Interviewer: An exposed tryptophan marks this site on bacterial thioredoxin, our target, and facing it is a 66-residue minibinder.

The target sequence is: MANDLIKHISDSSFETDVLKADGAVLVDYWAEWCGPCKMIAPILDEMATTYEGKLTIAKMNVDDNREIPAKFGIRGIPTLMLFKNGELAATKVGALNKTQLSAFIDQQLAA

The starting binder is: SALRVRARKFREWILDLFRNGDFEIGMEMLEQYIFWFKVMAKKEPKMRKSFEMYLRQFQKLKRRLQ

Backbone model:
Amino acid sequence: MANDLIKHISDSSFETDVLKADGAVLVDYWAEWCGPCKMIAPILDEMATTYEGKLTIAKMNVDDNREIPAKFGIRGIPTLMLFKNGELAATKVGALNKTQLSAFIDQQLAA
Amino acid sequence: SALRVRARKFREWILDLFRNGDFEIGMEMLEQYIFWFKVMAKKEPKMRKSFEMYLRQFQKLKRRLQ
């Protein structure tokens, strides 16, 4: 299943999984009650397969994790943050369709 | 029900965004959730009336916050 490529991260694992990661990590901040988050979930599953080896897709549940979302000023969800070698490179607030998400990822990976 | 709890949390979160002055983000999120209710009303026949009820509630909320 494509879900096996999705890394589920937490406040305690964020440093290791995102900040100390070599390469690119796309973090999806989500909650179970967030309808739009559910719309992008299957797209993220597809992107995890498409970008395997180039990008790690990580998901942080904001109901279960309060520290990291607060530190990064997460107010709207879904929010996507792309980190490159542990540094925040881009942020996008709101659900994206497949074309928009691919473009967002490609722009950051090319830079 | 699970939908009722989720709709209540969504409403509370949206109202908190507006209370904190995050009007542009709040309106964008409200529009995205209204769209989601529309999609789900079509996709889930068993729950259509519930999704349509929440759609109407959030459309009304949007009008009040404009």

How do they meet?

Designer: The binder's first helix lies against the target's Trp33 and Arg75, while its second runs past the target's Pro36, Met39 and Ala95. All structures and outcomes here are computed rather than measured, so real binding may differ.

Interviewer: What happens to affinity when Tyr33Met is introduced into the binder?

Designer: Predicted affinity holds steady, and the starting design remains our template, the best so far. In the second helix, tyrosine touches the target's Cys34 and Pro36, whereas methionine reaches only Pro36. The binder's Phe10 picks up both target residues, which may compensate.

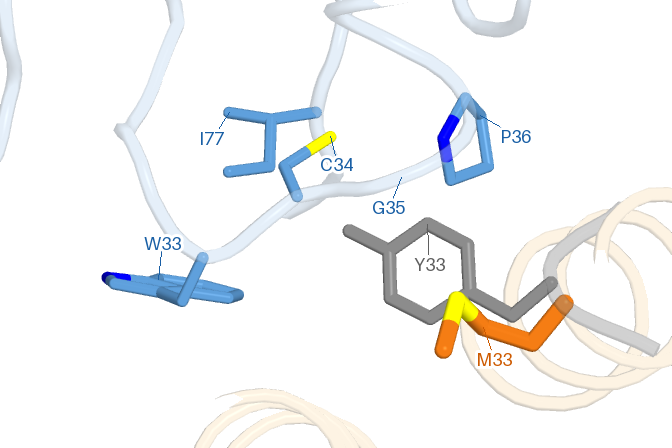
Tyr33Met beside the target's Trp33, Cys34 and Pro36, with the old side chain gray, the new one orange and target residues blue. These views use one predicted model apiece and draw its polar contacts as dashes; the text follows the consensus of the predictions, so the two can differ.

Interviewer: Would Lys9Ile be worth keeping?

Designer: No, predicted binding declines. This first-helix lysine lies against the target's Trp33, and with isoleucine no reliable bound arrangement emerges. A shorter side chain that branches near the backbone may be less able to reach along the ring.

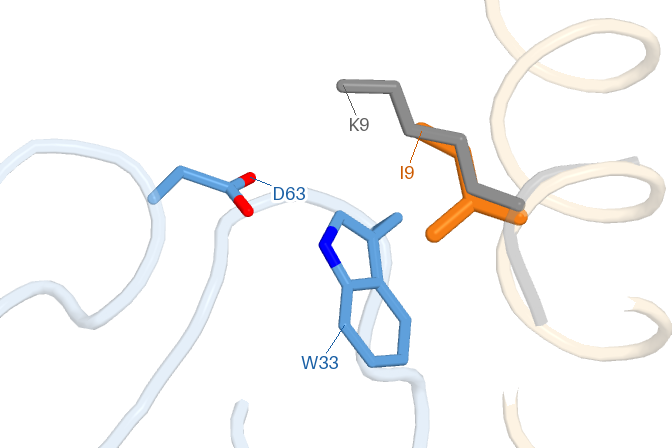
Lys9Ile laid onto the earlier design's pose, near the target's Trp33 and Asp63.

Interviewer: Is binding lost with Gln32Trp?

Designer: Yes, it is expected to decline. From the second helix, glutamine touches the target's Pro36, Gly94 and Ala95 and hydrogen bonds to the Ala95 backbone. The variant cannot be placed with confidence, but tryptophan is plausibly too bulky here.

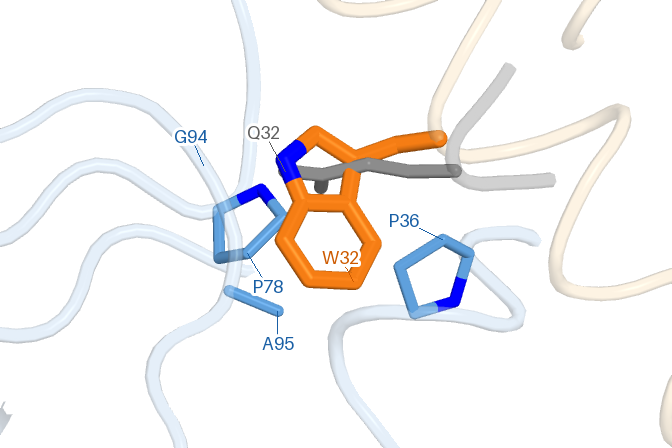
Gln32Trp with the target's Pro36, Pro78, Gly94 and Ala95.

Interviewer: Would Gln32Asp compromise the binder's hold?

Designer: Unlikely; the modelled hold tightens, and this becomes the template. Aspartate retains the contact with the target's Pro36 and the bond to the Ala95 backbone, which a short, charged acceptor may suit better. Meanwhile, the binder's Trp13 and Met29 lose the target's Ile77, and Met29 gains its Trp33.

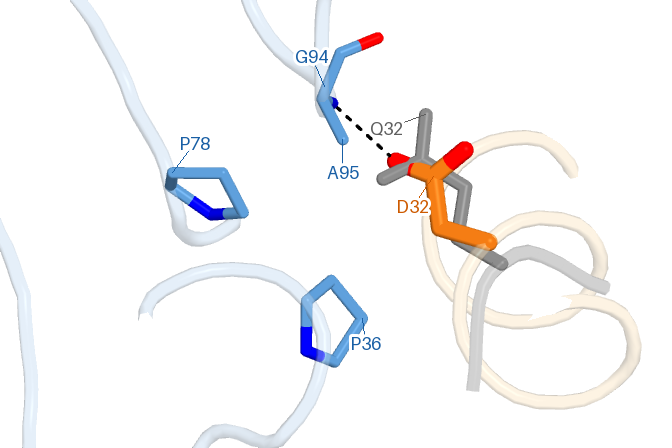
Gln32Asp with the target's Pro36, Pro78, Gly94 and Ala95.

Interviewer: Does Arg6Ser improve or worsen binding?

Designer: It greatly improves predicted binding and is carried forward. In the first helix, arginine rests against the target's Trp33, whereas serine hydrogen bonds to that residue's backbone. A small hydroxyl side chain may allow a snugger fit. The binder's Trp13 also regains the target's Ile77, although Phe10 and Met29 ease away from Trp33.

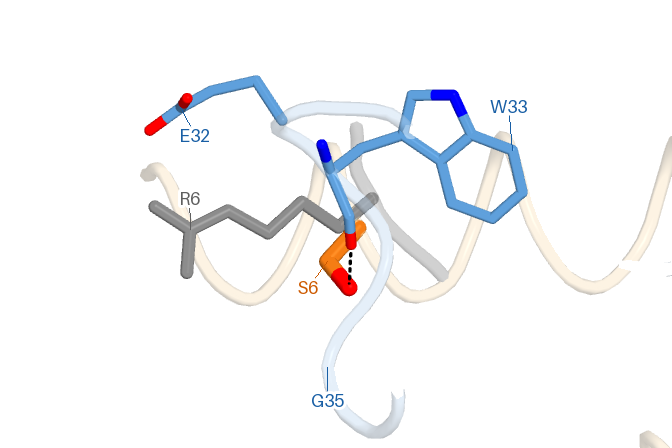
Arg6Ser beside the target's Glu32, Trp33 and Gly35.

Interviewer: What does Lys60Glu do to affinity?

Designer: Computed affinity stays level, so the template is unchanged. Neither side chain at this third-helix position has a lasting contact with the target, which probably explains why reversing the charge matters so little.

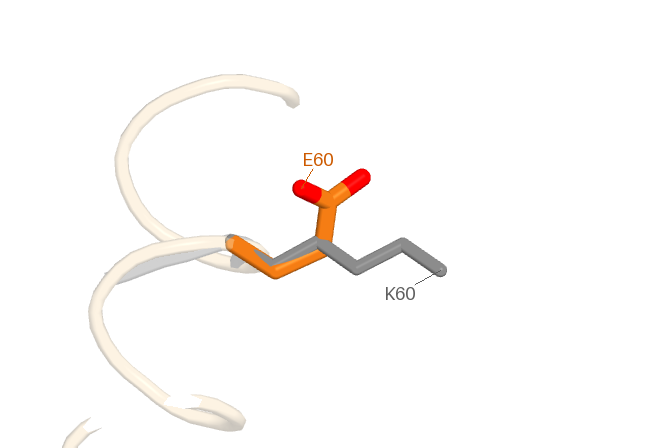
Lys60Glu, with no target residue close enough to be drawn.

Interviewer: Would Leu17Tyr be worth adopting?

Designer: No, predicted binding declines sharply. Leucine, in the first helix, leans on the target's Arg75. There is no dependable complex to inspect with tyrosine, so crowding by its larger ring is only an inference.

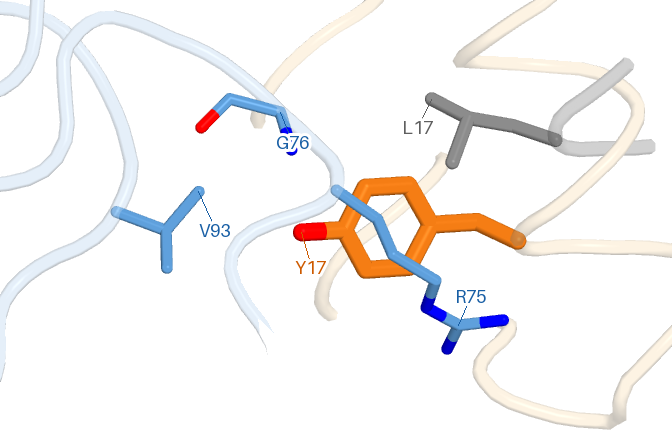
Leu17Tyr with the target's Arg75, Gly76 and Val93.

Interviewer: Is binding lost with Leu17Thr?

Designer: No, it is predicted to be preserved, though the template keeps leucine. Threonine trades packing against the target's Arg75 for a hydrogen bond to its backbone. The binder's Phe10 and Trp13 also gain contact with the target's Trp33 and Gly76, respectively. Size seems to matter more here than polarity.

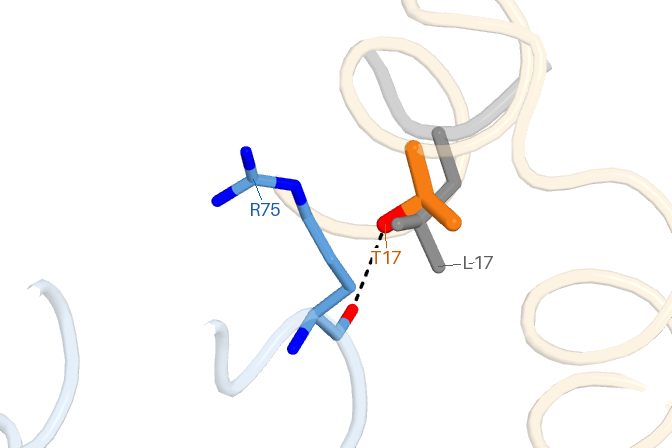
Leu17Thr beside the target's Arg75.

Interviewer: Would Phe10Asp together with Trp13Tyr compromise the hold?

Designer: Yes, severely, according to the prediction. Both sit in the first helix. Trp13 spans the target's Trp33, Val62, Arg75 and Ile77; tyrosine keeps the bond to the Arg75 backbone but loses Val62 and Ile77. Aspartate puts a charge against the target's Trp33, which phenylalanine only grazes, and the binder's Tyr33 loses its bond to that residue's backbone. Either substitution could be responsible.

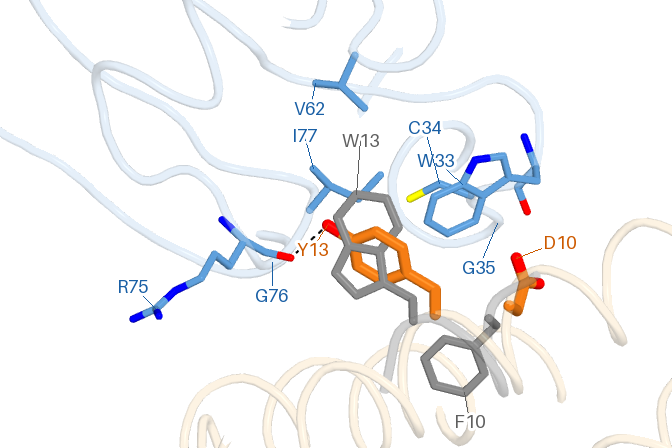
Phe10Asp and Trp13Tyr with the target's Trp33, Val62, Arg75 and Ile77.

Interviewer: Do Ile25Gln and Trp36Thr together improve or worsen binding?

Designer: They worsen predicted binding considerably. In the template's second helix, Ile25 meets the target's Arg75, and Trp36 covers its Gly35, Pro36 and Met39. The variant has no trustworthy placement. Both substitutions remove hydrophobic surface, a plausible cause, but their effects cannot be separated.

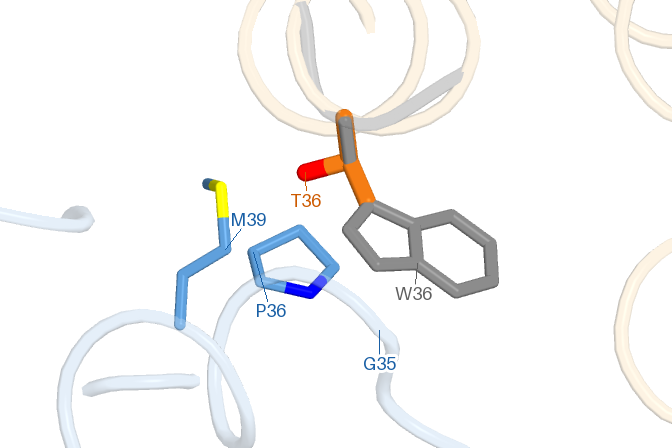
Trp36Thr laid onto the earlier design's pose, with the target's Gly35, Pro36 and Met39.

Interviewer: What happens to affinity with Asp16Arg and Glu28Lys?

Designer: Predicted affinity rises, and both enter the template. Position 16, in the first helix, has no persistent target contact either way, while position 28, in the second, touches the target's Gly94 before and after. The contacts don't explain the gain, though the binder's more positive charge might contribute.

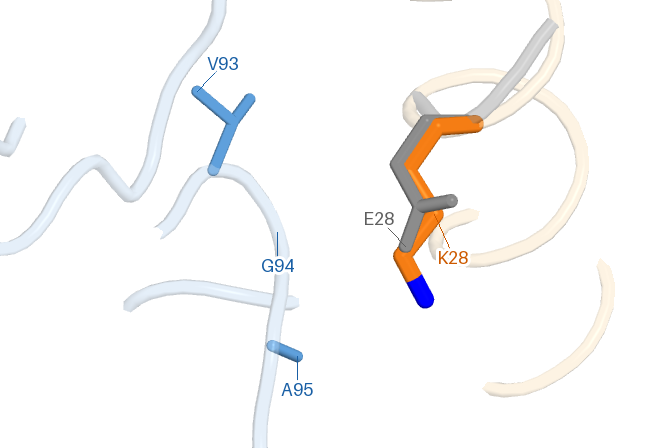
Glu28Lys near the target's Val93, Gly94 and Ala95.

Interviewer: Would Phe10Thr, Lys28Ile, Glu31Asn and Phe37Leu be worth keeping as a set?

Designer: Yes, modelled binding improves, making this the template. Position 28 shifts from the target's Gly94 to Val93, a natural hydrophobic partner for isoleucine. Thr10 only brushes the target's Trp33, where phenylalanine makes fuller contact, and second-helix positions 31 and 37 stay off the interface. The binder's Met29 loses the target's Ile77, and the binder's Tyr33 loses the target's Trp33. The Val93 contact may outweigh those losses, but no single substitution can take the credit.

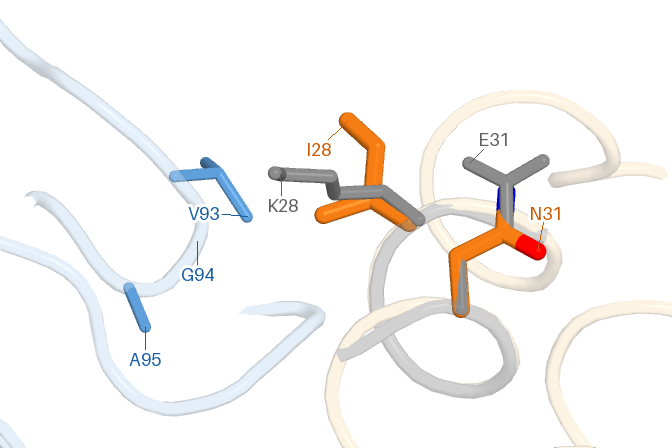
Lys28Ile and Glu31Asn near the target's Val93, Gly94 and Ala95.

Interviewer: Is binding lost with Ile25Val and Trp36Phe?

Designer: No, it is expected to be preserved, and the template stands. Valine keeps the target's Arg75 and adds Val93. Phenylalanine loses tryptophan's hydrogen bond to the target's Gly35 backbone but still covers Gly35, Pro36 and Met39. The binder's Trp13 and Val39 also reach the target's Gly76 and Met39, respectively. Aromatic coverage may matter more than that bond.

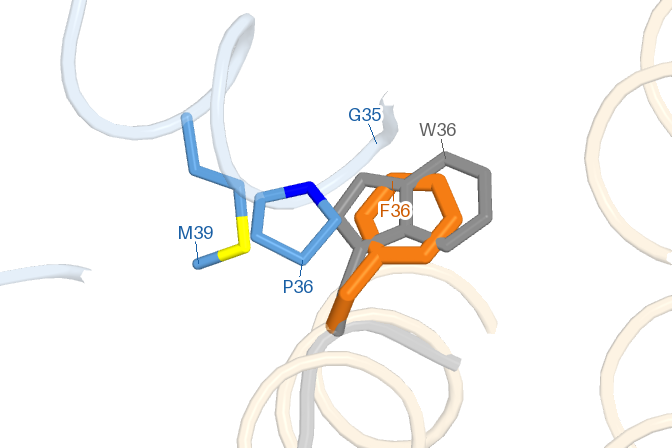
Trp36Phe with the target's Gly35, Pro36 and Met39.

Interviewer: Would Lys9Arg with Glu52Met loosen the hold?

Designer: Unlikely; the computed hold stays about the same, and neither is kept. Arginine lies against the target's Trp33 as lysine does and adds a salt bridge to its Asp63. Exposed salt bridges often yield little because water competes for the charges. Position 52, in the third helix, engages the target in neither form.

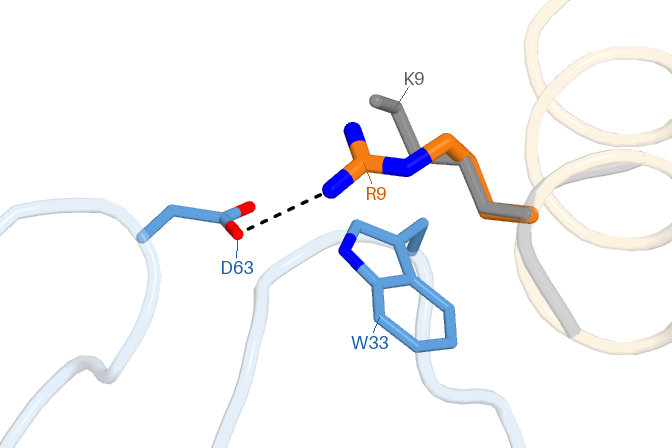
Lys9Arg with the target's Trp33 and Asp63.

Interviewer: Can you tell me whether Asp32Ile with Trp36Ile improves or worsens binding?

Designer: The pair makes predicted binding much worse. Ile32 touches the target's Pro36 and Gly94, but its side chain cannot hydrogen bond to Ala95. Ile36 keeps the target's Pro36 and Met39 while losing Gly35 entirely. The binder's Ser6, Ile28 and Phe35 lose packing too, suggesting that the pair loosens the wider interface.

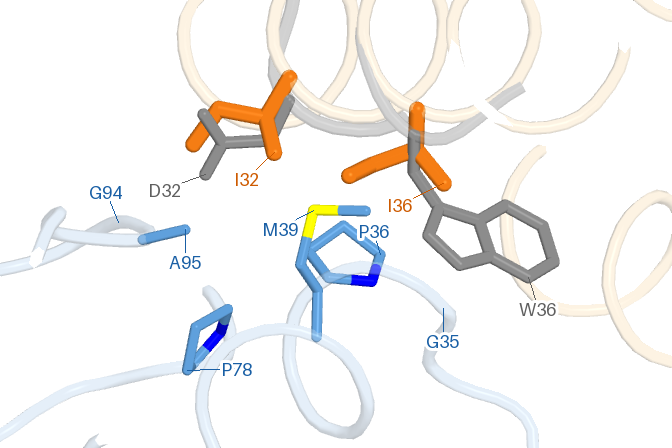
Asp32Ile and Trp36Ile with the target's Gly35, Pro36, Met39, Gly94 and Ala95.

Interviewer: How does affinity respond to Ser6Arg?

Designer: It falls in the prediction, so serine stays. Arginine still touches the target's Trp33 but gives up the backbone hydrogen bond and brings its positive charge near the target's Lys38. The binder's Trp13 also loses the target's Ile77. That supports the idea that a small hydrogen-bonding residue fits here.

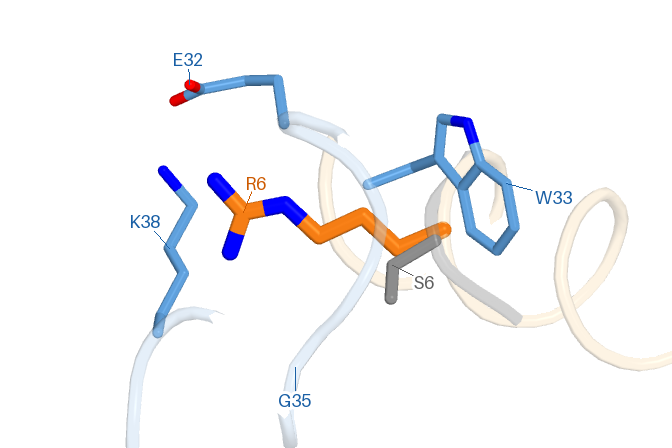
Ser6Arg beside the target's Glu32, Trp33, Gly35 and Lys38.

Interviewer: Would Glu44Lys with Lys60Glu be worth adopting?

Designer: Not especially; predicted binding barely changes. Position 44 is in a binder loop and position 60 in the third helix, both without stable target contacts before or after. The opposite swaps also leave the net charge unchanged.

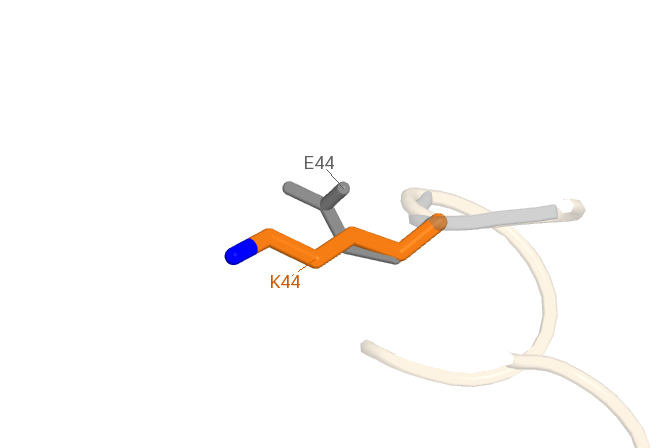
Glu44Lys, with no target residue near enough to be drawn.

Interviewer: Is binding lost with Ile28Tyr and Met29Ile?

Designer: Yes, modelled binding declines steeply. In the second helix, tyrosine keeps the target's Val93 and adds Gly94, while position 29 touches its Gly76 either way. However, the binder's Trp13 loses the target's Val62 and Ile77. Added bulk or branching may shift how the binder sits, though either substitution could be the cause.

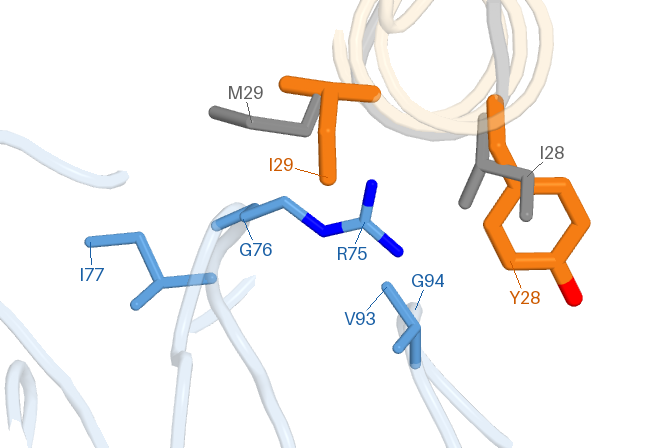
Ile28Tyr and Met29Ile with the target's Arg75, Gly76, Ile77, Val93 and Gly94.

Interviewer: Would Lys9Gln compromise the hold?

Designer: Unlikely; the predicted hold stays the same, and lysine remains. Glutamine also rests along the target's Trp33. Since lysine, arginine and glutamine all serve while isoleucine fares worse, reach and flexibility seem more important than charge.

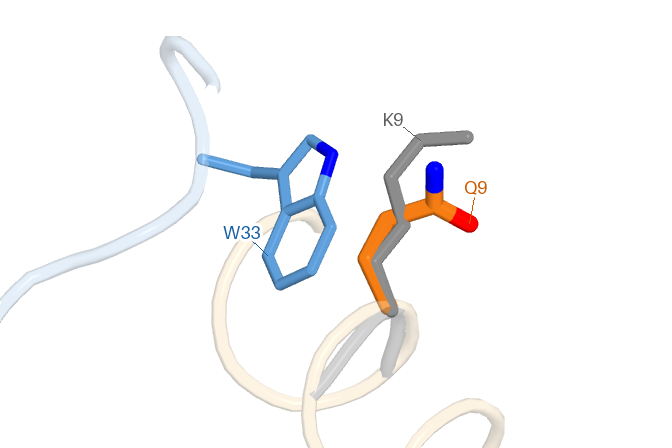
Lys9Gln beside the target's Trp33.

Interviewer: Which design comes out best overall?

Designer: The one carrying Arg6Ser, Phe10Thr, Asp16Arg, Glu28Ile, Glu31Asn, Gln32Asp and Phe37Leu relative to the start. It is predicted to bind far better than the starting design, with a confidently modelled interface.

Its sequence is: SALRVSARKTREWILRLFRNGDFEIGMIMLNDYIFWLKVMAKKEPKMRKSFEMYLRQFQKLKRRLQ

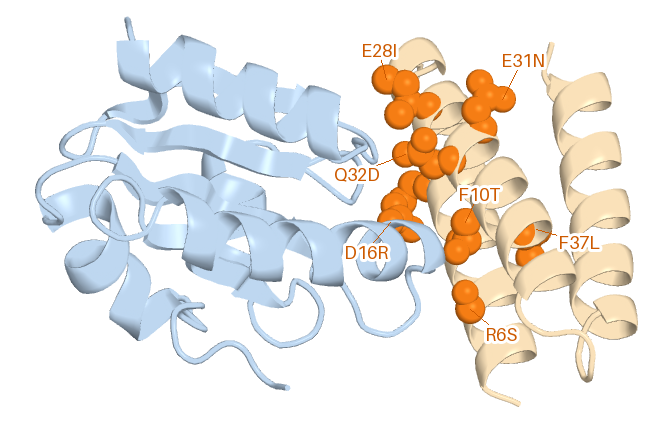
The whole final complex, with the target pale blue, the binder pale orange and side chains that differ from the start as orange spheres.

Interviewer: So what does this target want from a binder?

Designer: The predictions favor hydrogen bonds to its exposed backbone, surrounded by hydrophobic packing. The clearest gains come from short polar side chains: binder Ser6 bonding to the target's Trp33, and binder Asp32 bonding to its Ala95.

They also favor tryptophan at binder position 13, spanning the target's Trp33, Val62, Arg75 and Ile77, an aromatic ring at 36 over its Gly35, Pro36 and Met39, and isoleucine at 28 against its Val93. Those preferences are less certain because they rest on combined substitutions. Position 9 suits a long, flexible side chain, and position 17 a modest one such as leucine or threonine, which joins the binder's Ile25 and salt-bridging Asp22 around the target's Arg75.

The predictions argue against arginine at 6, isoleucine at 9, large rings at 17 or 32, and combinations that shrink the ring at 13, pull it away from its partners or remove the ring at 36.